The target was a small secreted protein, or possibly one domain of it: MKFSLAFVAAVLSASSAAADPAADTQVASMMAATPQWTIKGLKRVCDKPNTTCTWTFGIDAHKGAVTNCKYVVKGAKASTKNGGPSKCGDYTITSGWSGQFGPGQGFTVLSVVNKNRQIVYPGYTDKQVSSGKVVKPDQSYAPQSLPK

The starting minibinder was: QQKYSNPTDRRDREVLVFIIEKVLGIPEEKLSPAQEKLVDKMVEEAQELAKKEGLTMIEAAIKVHPKYAVKILEQ

This is the structural model for those sequences.
């Protein structure tokens, strides 16, 4: 299965995508910011045997209600496992973990994609999430369109 | 490759290549020359951010890769 080349060429400069008529008296350089998705209140809690890790977070696309997610990864040494796909409202969540750089250097990259094929790639180190406390500050990402 | 003659630079590149493979599904051996140039720039930017902010290379790569993922898809 091949992944499509970038469908996102013009989207990267989309920070100018929403010309607001009320801003006609301002420099047009006040580009209407493409709404970012904020991953709110993210934490990961693993059980003591490390057979279940639960990621809890909100997805705030700034276009309605926050979508609250409970994303579960199971398996022996669950904190080191890949996960998904799992559904959360209109979103699908996957995750990949890397430990190839040795102890204490683990990290996870998530993908969060909506049904319109817009996606963000939040990333968290093991050090950020190992306490089970909420990661602060909340992280925001400009969604990108997945290519075909 | 001459740019990555030093083992630390090779390891730093491996962090970014792993992320790009995970994020975009493009294994290292399938990167085009234009995409390889973008990986080089991404590594440089992540290295600079790590120095500037006292981050590990992994932490810097997590911050830097999203904008480069999009640029790589454009190739």
């Amino acid at each position: 299965m091949k992944f499509s080349l970038a469908f996102v060429a013009a989207v990267l400069s989309a920070s100018s995508a929403a010309a607001d008529p009320a801003a006609d008296t301002q420099v047009a350089s006040m580009m209407a910011a493409t709404p970012q998705w904020t991953i709110k209140g993210l934490k990961r809690v693993c059980d003591k045997p490390n057979t279940t890790c639960t990621w809890t977070f909100g997805i705030d696309a700034h276009k309605g209600a926050v979508t609250n997610c409970k994303y579960v990864v199971k398996g022996a040494k669950a904190s080191t496992k890949n996960g998904g796909p799992s559904k959360c409202g209109d979103y699908t969540i996957t995750s990949g973990w890397s430990g190839q750089f040795g102890p204490g250097q683990g990290f996870t990259v998530l993908s969060v994609v909506n049904k319109n094929r817009q996606i963000v790639y939040p990333g968290y180190t093991d050090k950020q999430v190992s306490s089970g406390k909420v990661v602060k500050p909340d992280q925001s990402y400009a969604p990108q369109s997945l290519p075909k | 490759q001459q740019k990555y003659s030093n083992p630390t630079d090779r390891r730093d590149r491996e962090v970014l290549v792993f992320i790009i493979e995970k994020v975009l599904g493009i294994p290292e051996e399938k990167l085009s020359p234009a995409q390889e140039k973008l990986v080089d720039k991404m590594v440089e930017e992540a290295q600079e951010l790590a120095k500037k902010e006292g981050l590990t290379m992994i932490e810097a790569a997590i911050k830097v890769h999203p904008k480069y993922a999009v640029k790589i898809l454009e190739q």

All structures and binding outcomes here were predicted, with no experimental measurements behind them.

The first design, V15F/L24F/I26M/I62K, ranked far worse than the start, which remained the baseline. Originally, binder V15 lay against target F101, and binder I62, on the third helix, against target F107, G123 and Y124. The variant could not be placed reliably. A charge in that largely nonpolar spot may have been costly, but any of the substitutions could have contributed.

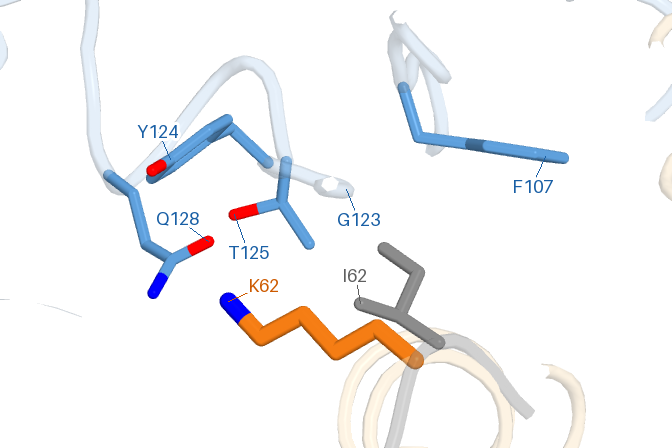
Binder I62K is laid onto the earlier pose near target F107, G123 and Y124, with the old side chain gray, the new one orange and target residues blue. Here and below, any dashes link polar atoms that lie close in one sampled model; the text counts only contacts that most of the models share.

Next came R13Y/F18T/I19M/P66Q, which ranked far better and became the baseline. On the first helix, binder F18 had rested on target W97, S98, Q100 and F107; the smaller threonine hydrogen-bonded to Q100 and touched F101. Binder M19 still met target F107 and V109, while position 13 made no lasting contact.

On the third helix, binder P66 had offered no steady contact. Glutamine lay against target V120 and Y141, hydrogen-bonded to the backbone of Y121 and A142, and used its own backbone to bond with Q144. The pose shifted, and binder K22 reached the backbone of target W97. Replacing a helix-straining proline with a hydrogen-bonding residue plausibly helped, although its effect was not isolated.

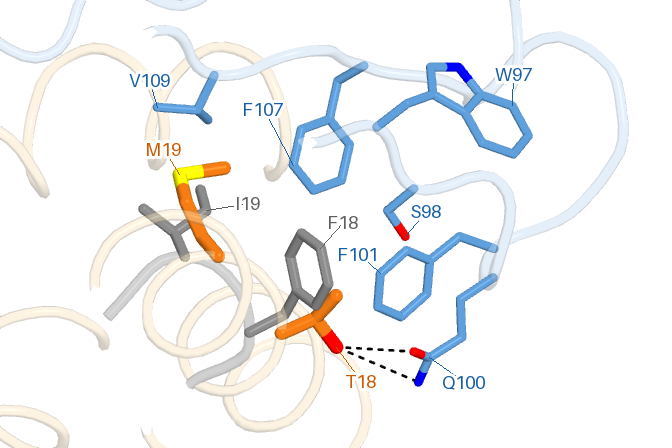
Binder F18T/I19M is shown with target W97, S98, Q100, F101, F107 and V109.

With P7K/E48K, predicted binding was essentially unchanged, and the baseline stayed. These binder positions, on the first and second helices, made no sustained target contact before or after.

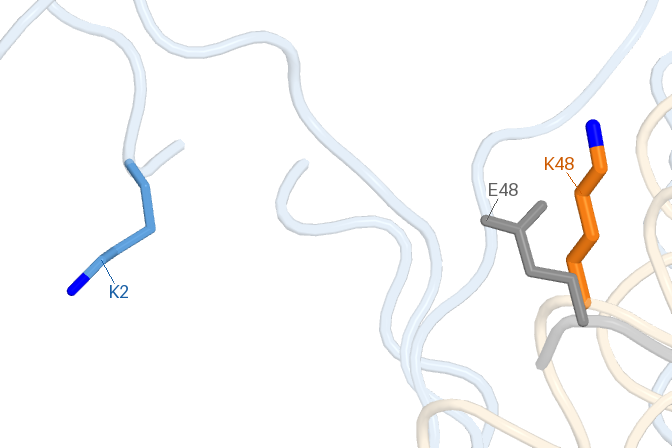
Binder E48K is shown with target K2.

I62N/V70H ranked far lower and was dropped. Binder I62 had covered target G123 and Y124, and binder V70 had leaned on target Q144. With both third-helix side chains more polar, no dependable pose emerged, suggesting that at least one needed to stay hydrophobic.

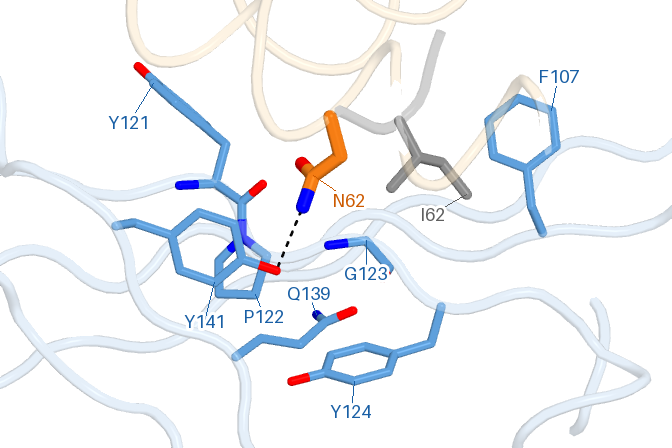
Binder I62N appears among target F107, Y121, G123 and Y124.

T18V/I62H also ranked far below the baseline. Valine, lacking threonine's hydroxyl, still touched target F101 but lost the hydrogen bond to Q100. Histidine met target F107, G123 and Y124, yet nearby binder H65 lost its contact with target V109 and its bond to the Y121 backbone. The polar ring may have unsettled this stretch of helix.

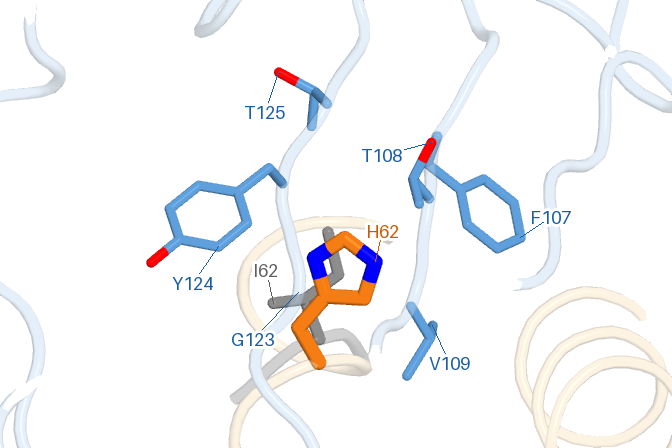
Binder I62H is shown beside target F107, G123 and Y124.

For T18A/I62S/Q66N, predicted binding was greatly reduced. Binder A18 only grazed the target, while binder S62 hydrogen-bonded to the backbone of target Y121 and G123. Binder N66 kept most of glutamine's partners but lost the bond to target Q144. The pose moved, bringing binder E59 to target Q128 and again costing binder H65 its contacts. The new polar bonds apparently did not repay the losses.

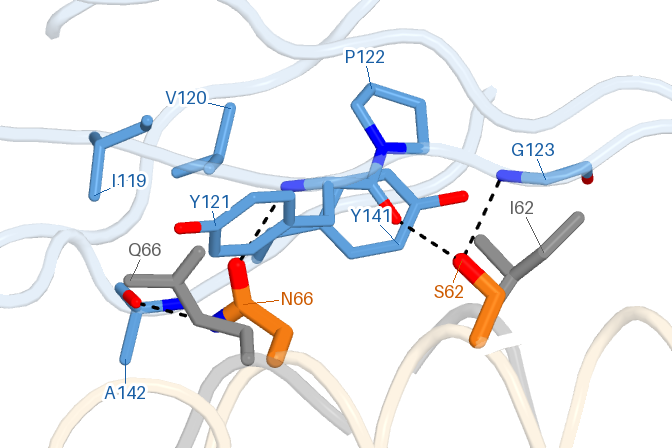
Binder Q66N/I62S is shown with target V120, Y121, G123, Y141 and A142, the old binder laid onto the new pose.

M19F/V23L ranked worse than the baseline. Both first-helix positions kept their target partners: F107 and V109 for 19, V109 and Y121 for 23. However, the binder shifted, separating its E14 from target F101 and its H65 from target V109. The extra bulk may have been hard to accommodate, even with hydrophobic character preserved.

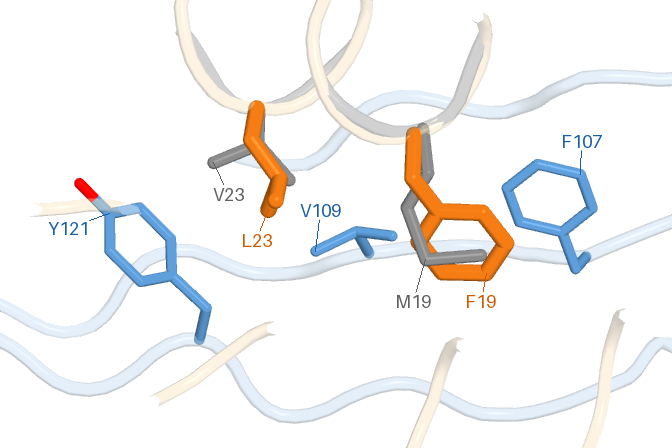
Binder V23L/M19F is shown with target F107, V109 and Y121, the old binder laid onto the new pose.

The design L24Y/L73E ranked much lower. Binder Y24 settled against target Y121, which leucine had only brushed, but binder E73 gave up leucine's contact with target P147. In the altered pose, binder M19 and H65 also left target V109. Glutamate was probably a poor partner for the nonpolar proline ring, though the larger tyrosine could also have displaced the binder.

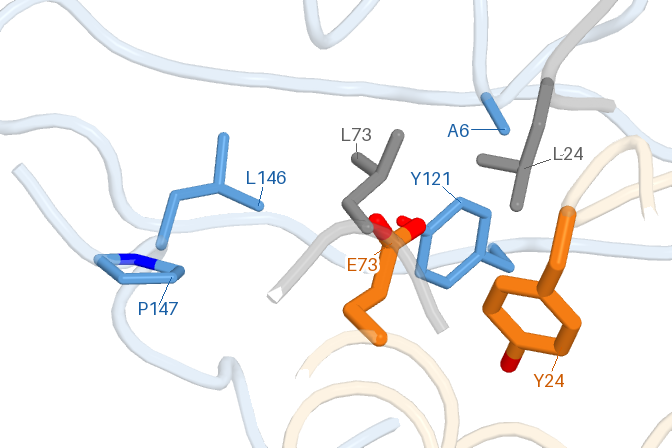
Binder L73E/L24Y appears with target Y121, L146 and P147.

Y4L/V23F/K41E likewise ranked far worse. Binder positions 4, in a loop, and 41, on the second helix, had no steady partners. Binder F23 met target F107 and V109, whereas valine had met V109 and Y121. As the pose changed, binder M19 lost target V109 and binder I62 lost target Y124. Like the earlier leucine, this suggested limited room at position 23.

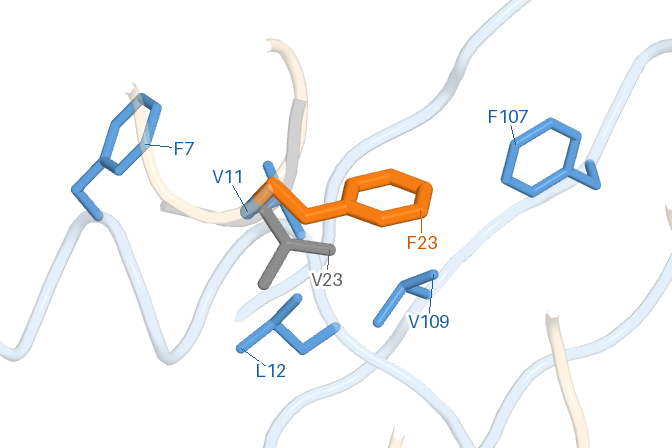
Binder V23F is shown near target F107 and V109, the old binder laid onto the new pose.

Predicted binding was sharply reduced by K22E/E45K/K52G/Q66A. Binder K22 had stretched along target G96, W97 and S98, bonding to the W97 backbone; glutamate, unable to donate such a bond, touched only S98. Binder A66 lost glutamine's bonds to the backbone of target Y121 and A142, and the pose shifted. These losses were likely causes, although the second-helix substitutions, outside the interface, included a glycine that could have loosened the fold.

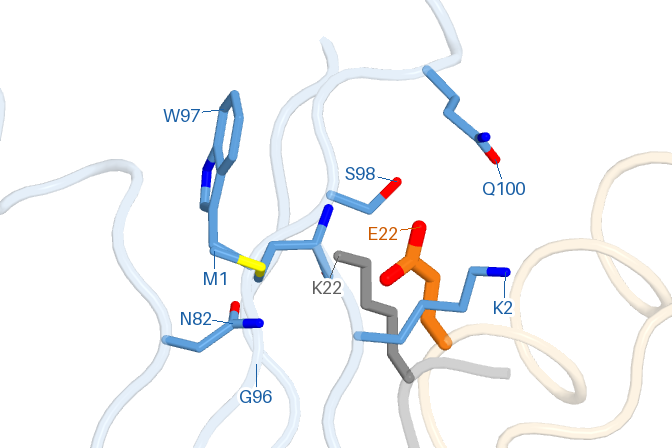
Binder K22E is shown with target N82, G96, W97 and S98.

E44K/K52R ranked higher and was carried forward as the new baseline. Neither second-helix position contacted the target steadily, before or after. Binder M19 and H65 actually lost contact with target V109, and H65 lost its bond to target Y121, so the contacts did not explain the gain.

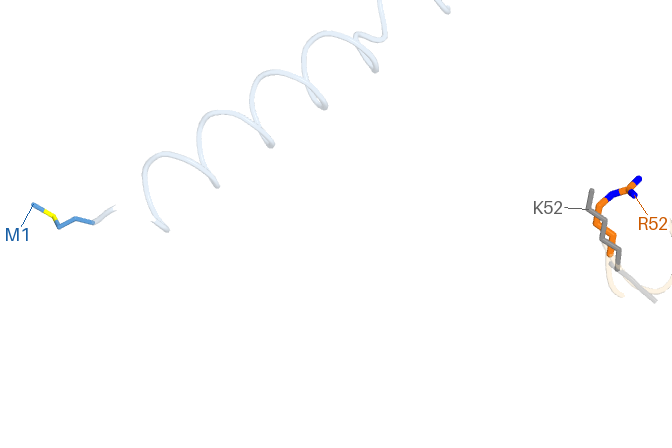
Binder K52R is shown with target M1.

Against that baseline, E14S/E59F/K67M ranked far worse. Binder F59 gained contact with target Q128, and the backbone of binder M67 bonded to target Q144. The short S14 on the binder, however, scarcely reached target F101, where glutamate had rested. Uncovering that ring may have mattered, but so might replacing charged third-helix residues with hydrophobic ones.

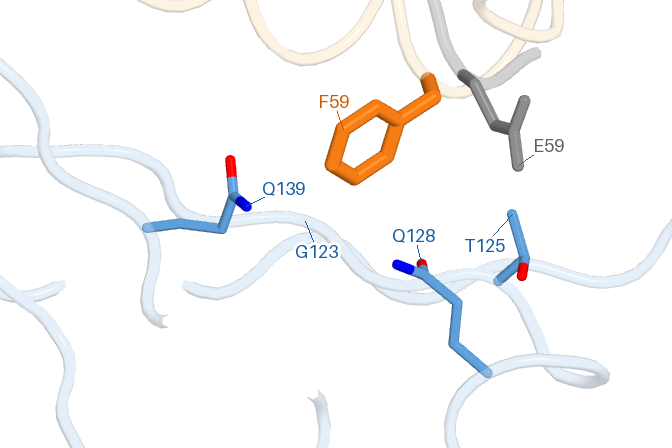
Binder E59F appears near target T125 and Q128.

A34S/Q47K/M57Y improved predicted binding and became the baseline. None of these second- and third-helix positions engaged the target steadily in either form. Elsewhere, binder M19 regained target V109, while binder K22 touched target G96 and hydrogen-bonded to N82. The benefit was presumably indirect, perhaps through how the helices sat together.

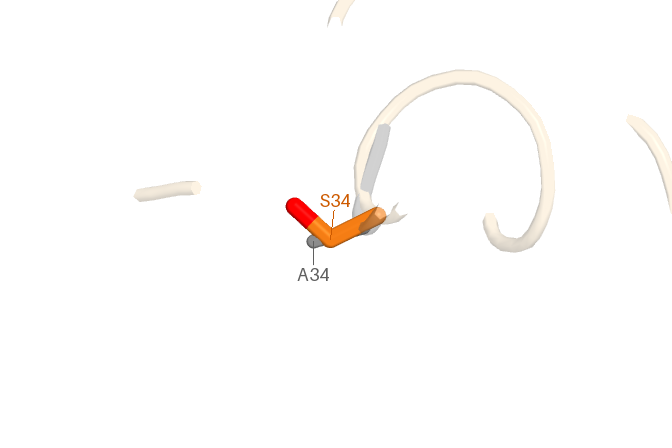
Binder A34S is shown, with no target residue close enough to draw.

M19V/I58Q ranked far lower and was discarded. The shorter V19 on the binder retained target F107 but no longer reached V109. Binder I58, on the third helix, had lain against target Q105 and F107; glutamine traded that packing for a bond to the Q105 backbone. Binder K22 also lost target N82 and G96. Thinner hydrophobic coverage was a plausible explanation.

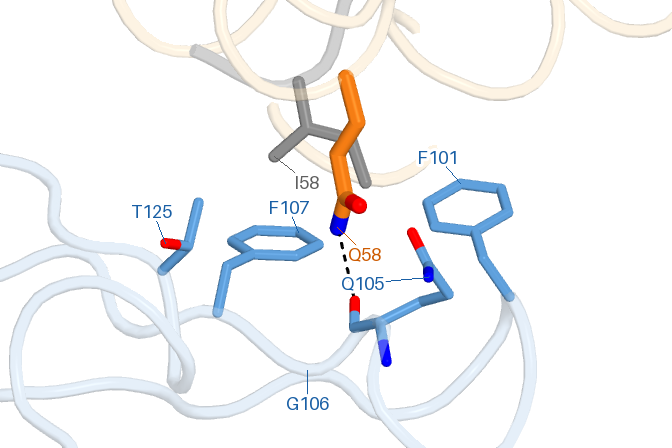
Binder I58Q is shown with target F101, Q105 and F107.

E14K/V15I ranked about level with the baseline, which was retained. Both first-helix residues still lay against target F101, although binder Q66 lost contact with target V120. Tolerance of the charge reversal suggested that binder position 14 contributed through its aliphatic stem, which glutamate and lysine share and serine largely lacks.

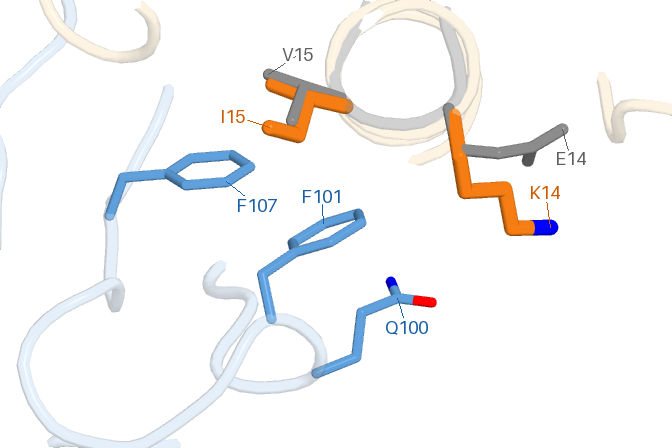
Binder V15I/E14K appears with target Q100, F101 and F107.

V17T/T18A left predicted binding about the same and was not adopted. Binder position 17 stayed out of steady contact, and binder A18 touched target F101 without threonine's hydrogen bond to Q100. That bond thus seemed dispensable here, pointing to the accompanying substitutions as likelier causes of the earlier declines with T18V and T18A.

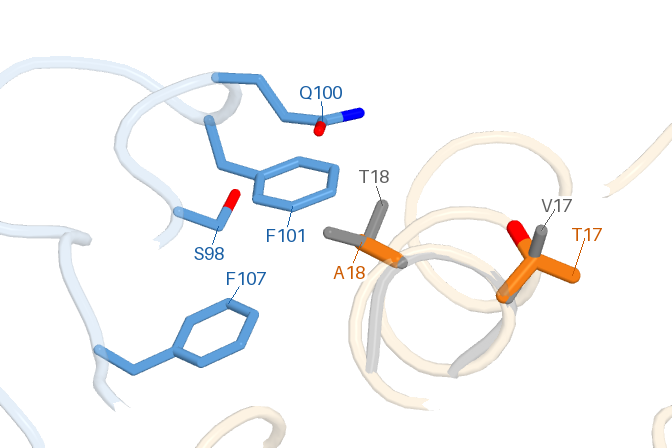
Binder T18A/V17T is shown with target S98, Q100, F101 and F107.

The best design overall combined R13Y/F18T/I19M/P66Q, E44K/K52R and A34S/Q47K/M57Y. It ranked far better than the start and had a confidently predicted interface.

Its sequence was: QQKYSNPTDRRDYEVLVTMIEKVLGIPEEKLSPSQEKLVDKMVKEAKELAKREGLTYIEAAIKVHQKYAVKILEQ

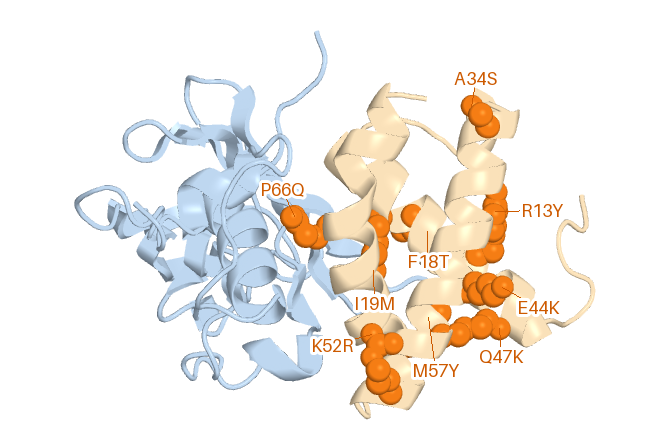
The whole final complex is shown with the target pale blue, the binder pale orange and side chains that differ from the start as orange spheres.

The predictions favored an interface carried by the binder's first and third helices, though every preference was inferred from grouped substitutions. On the first helix, they favored enough aliphatic surface at 11, 14 and 15 to cover target F101, a small residue at 18, methionine at 19 against target F107 and V109, lysine at 22 for the target's W97 backbone, and a compact valine at 23. On the third, they favored isoleucine at 58 against target F107 and at 62 against G123 and Y124, glutamine at 66 to bond with the backbone of target Y121 and A142, and nonpolar residues at 70 and 73 against target Q144 and P147. They disfavored designs with polar replacements at binder 58, 62, 70 or 73, extra bulk at 19 or 23, or shorter side chains at 22 or 66.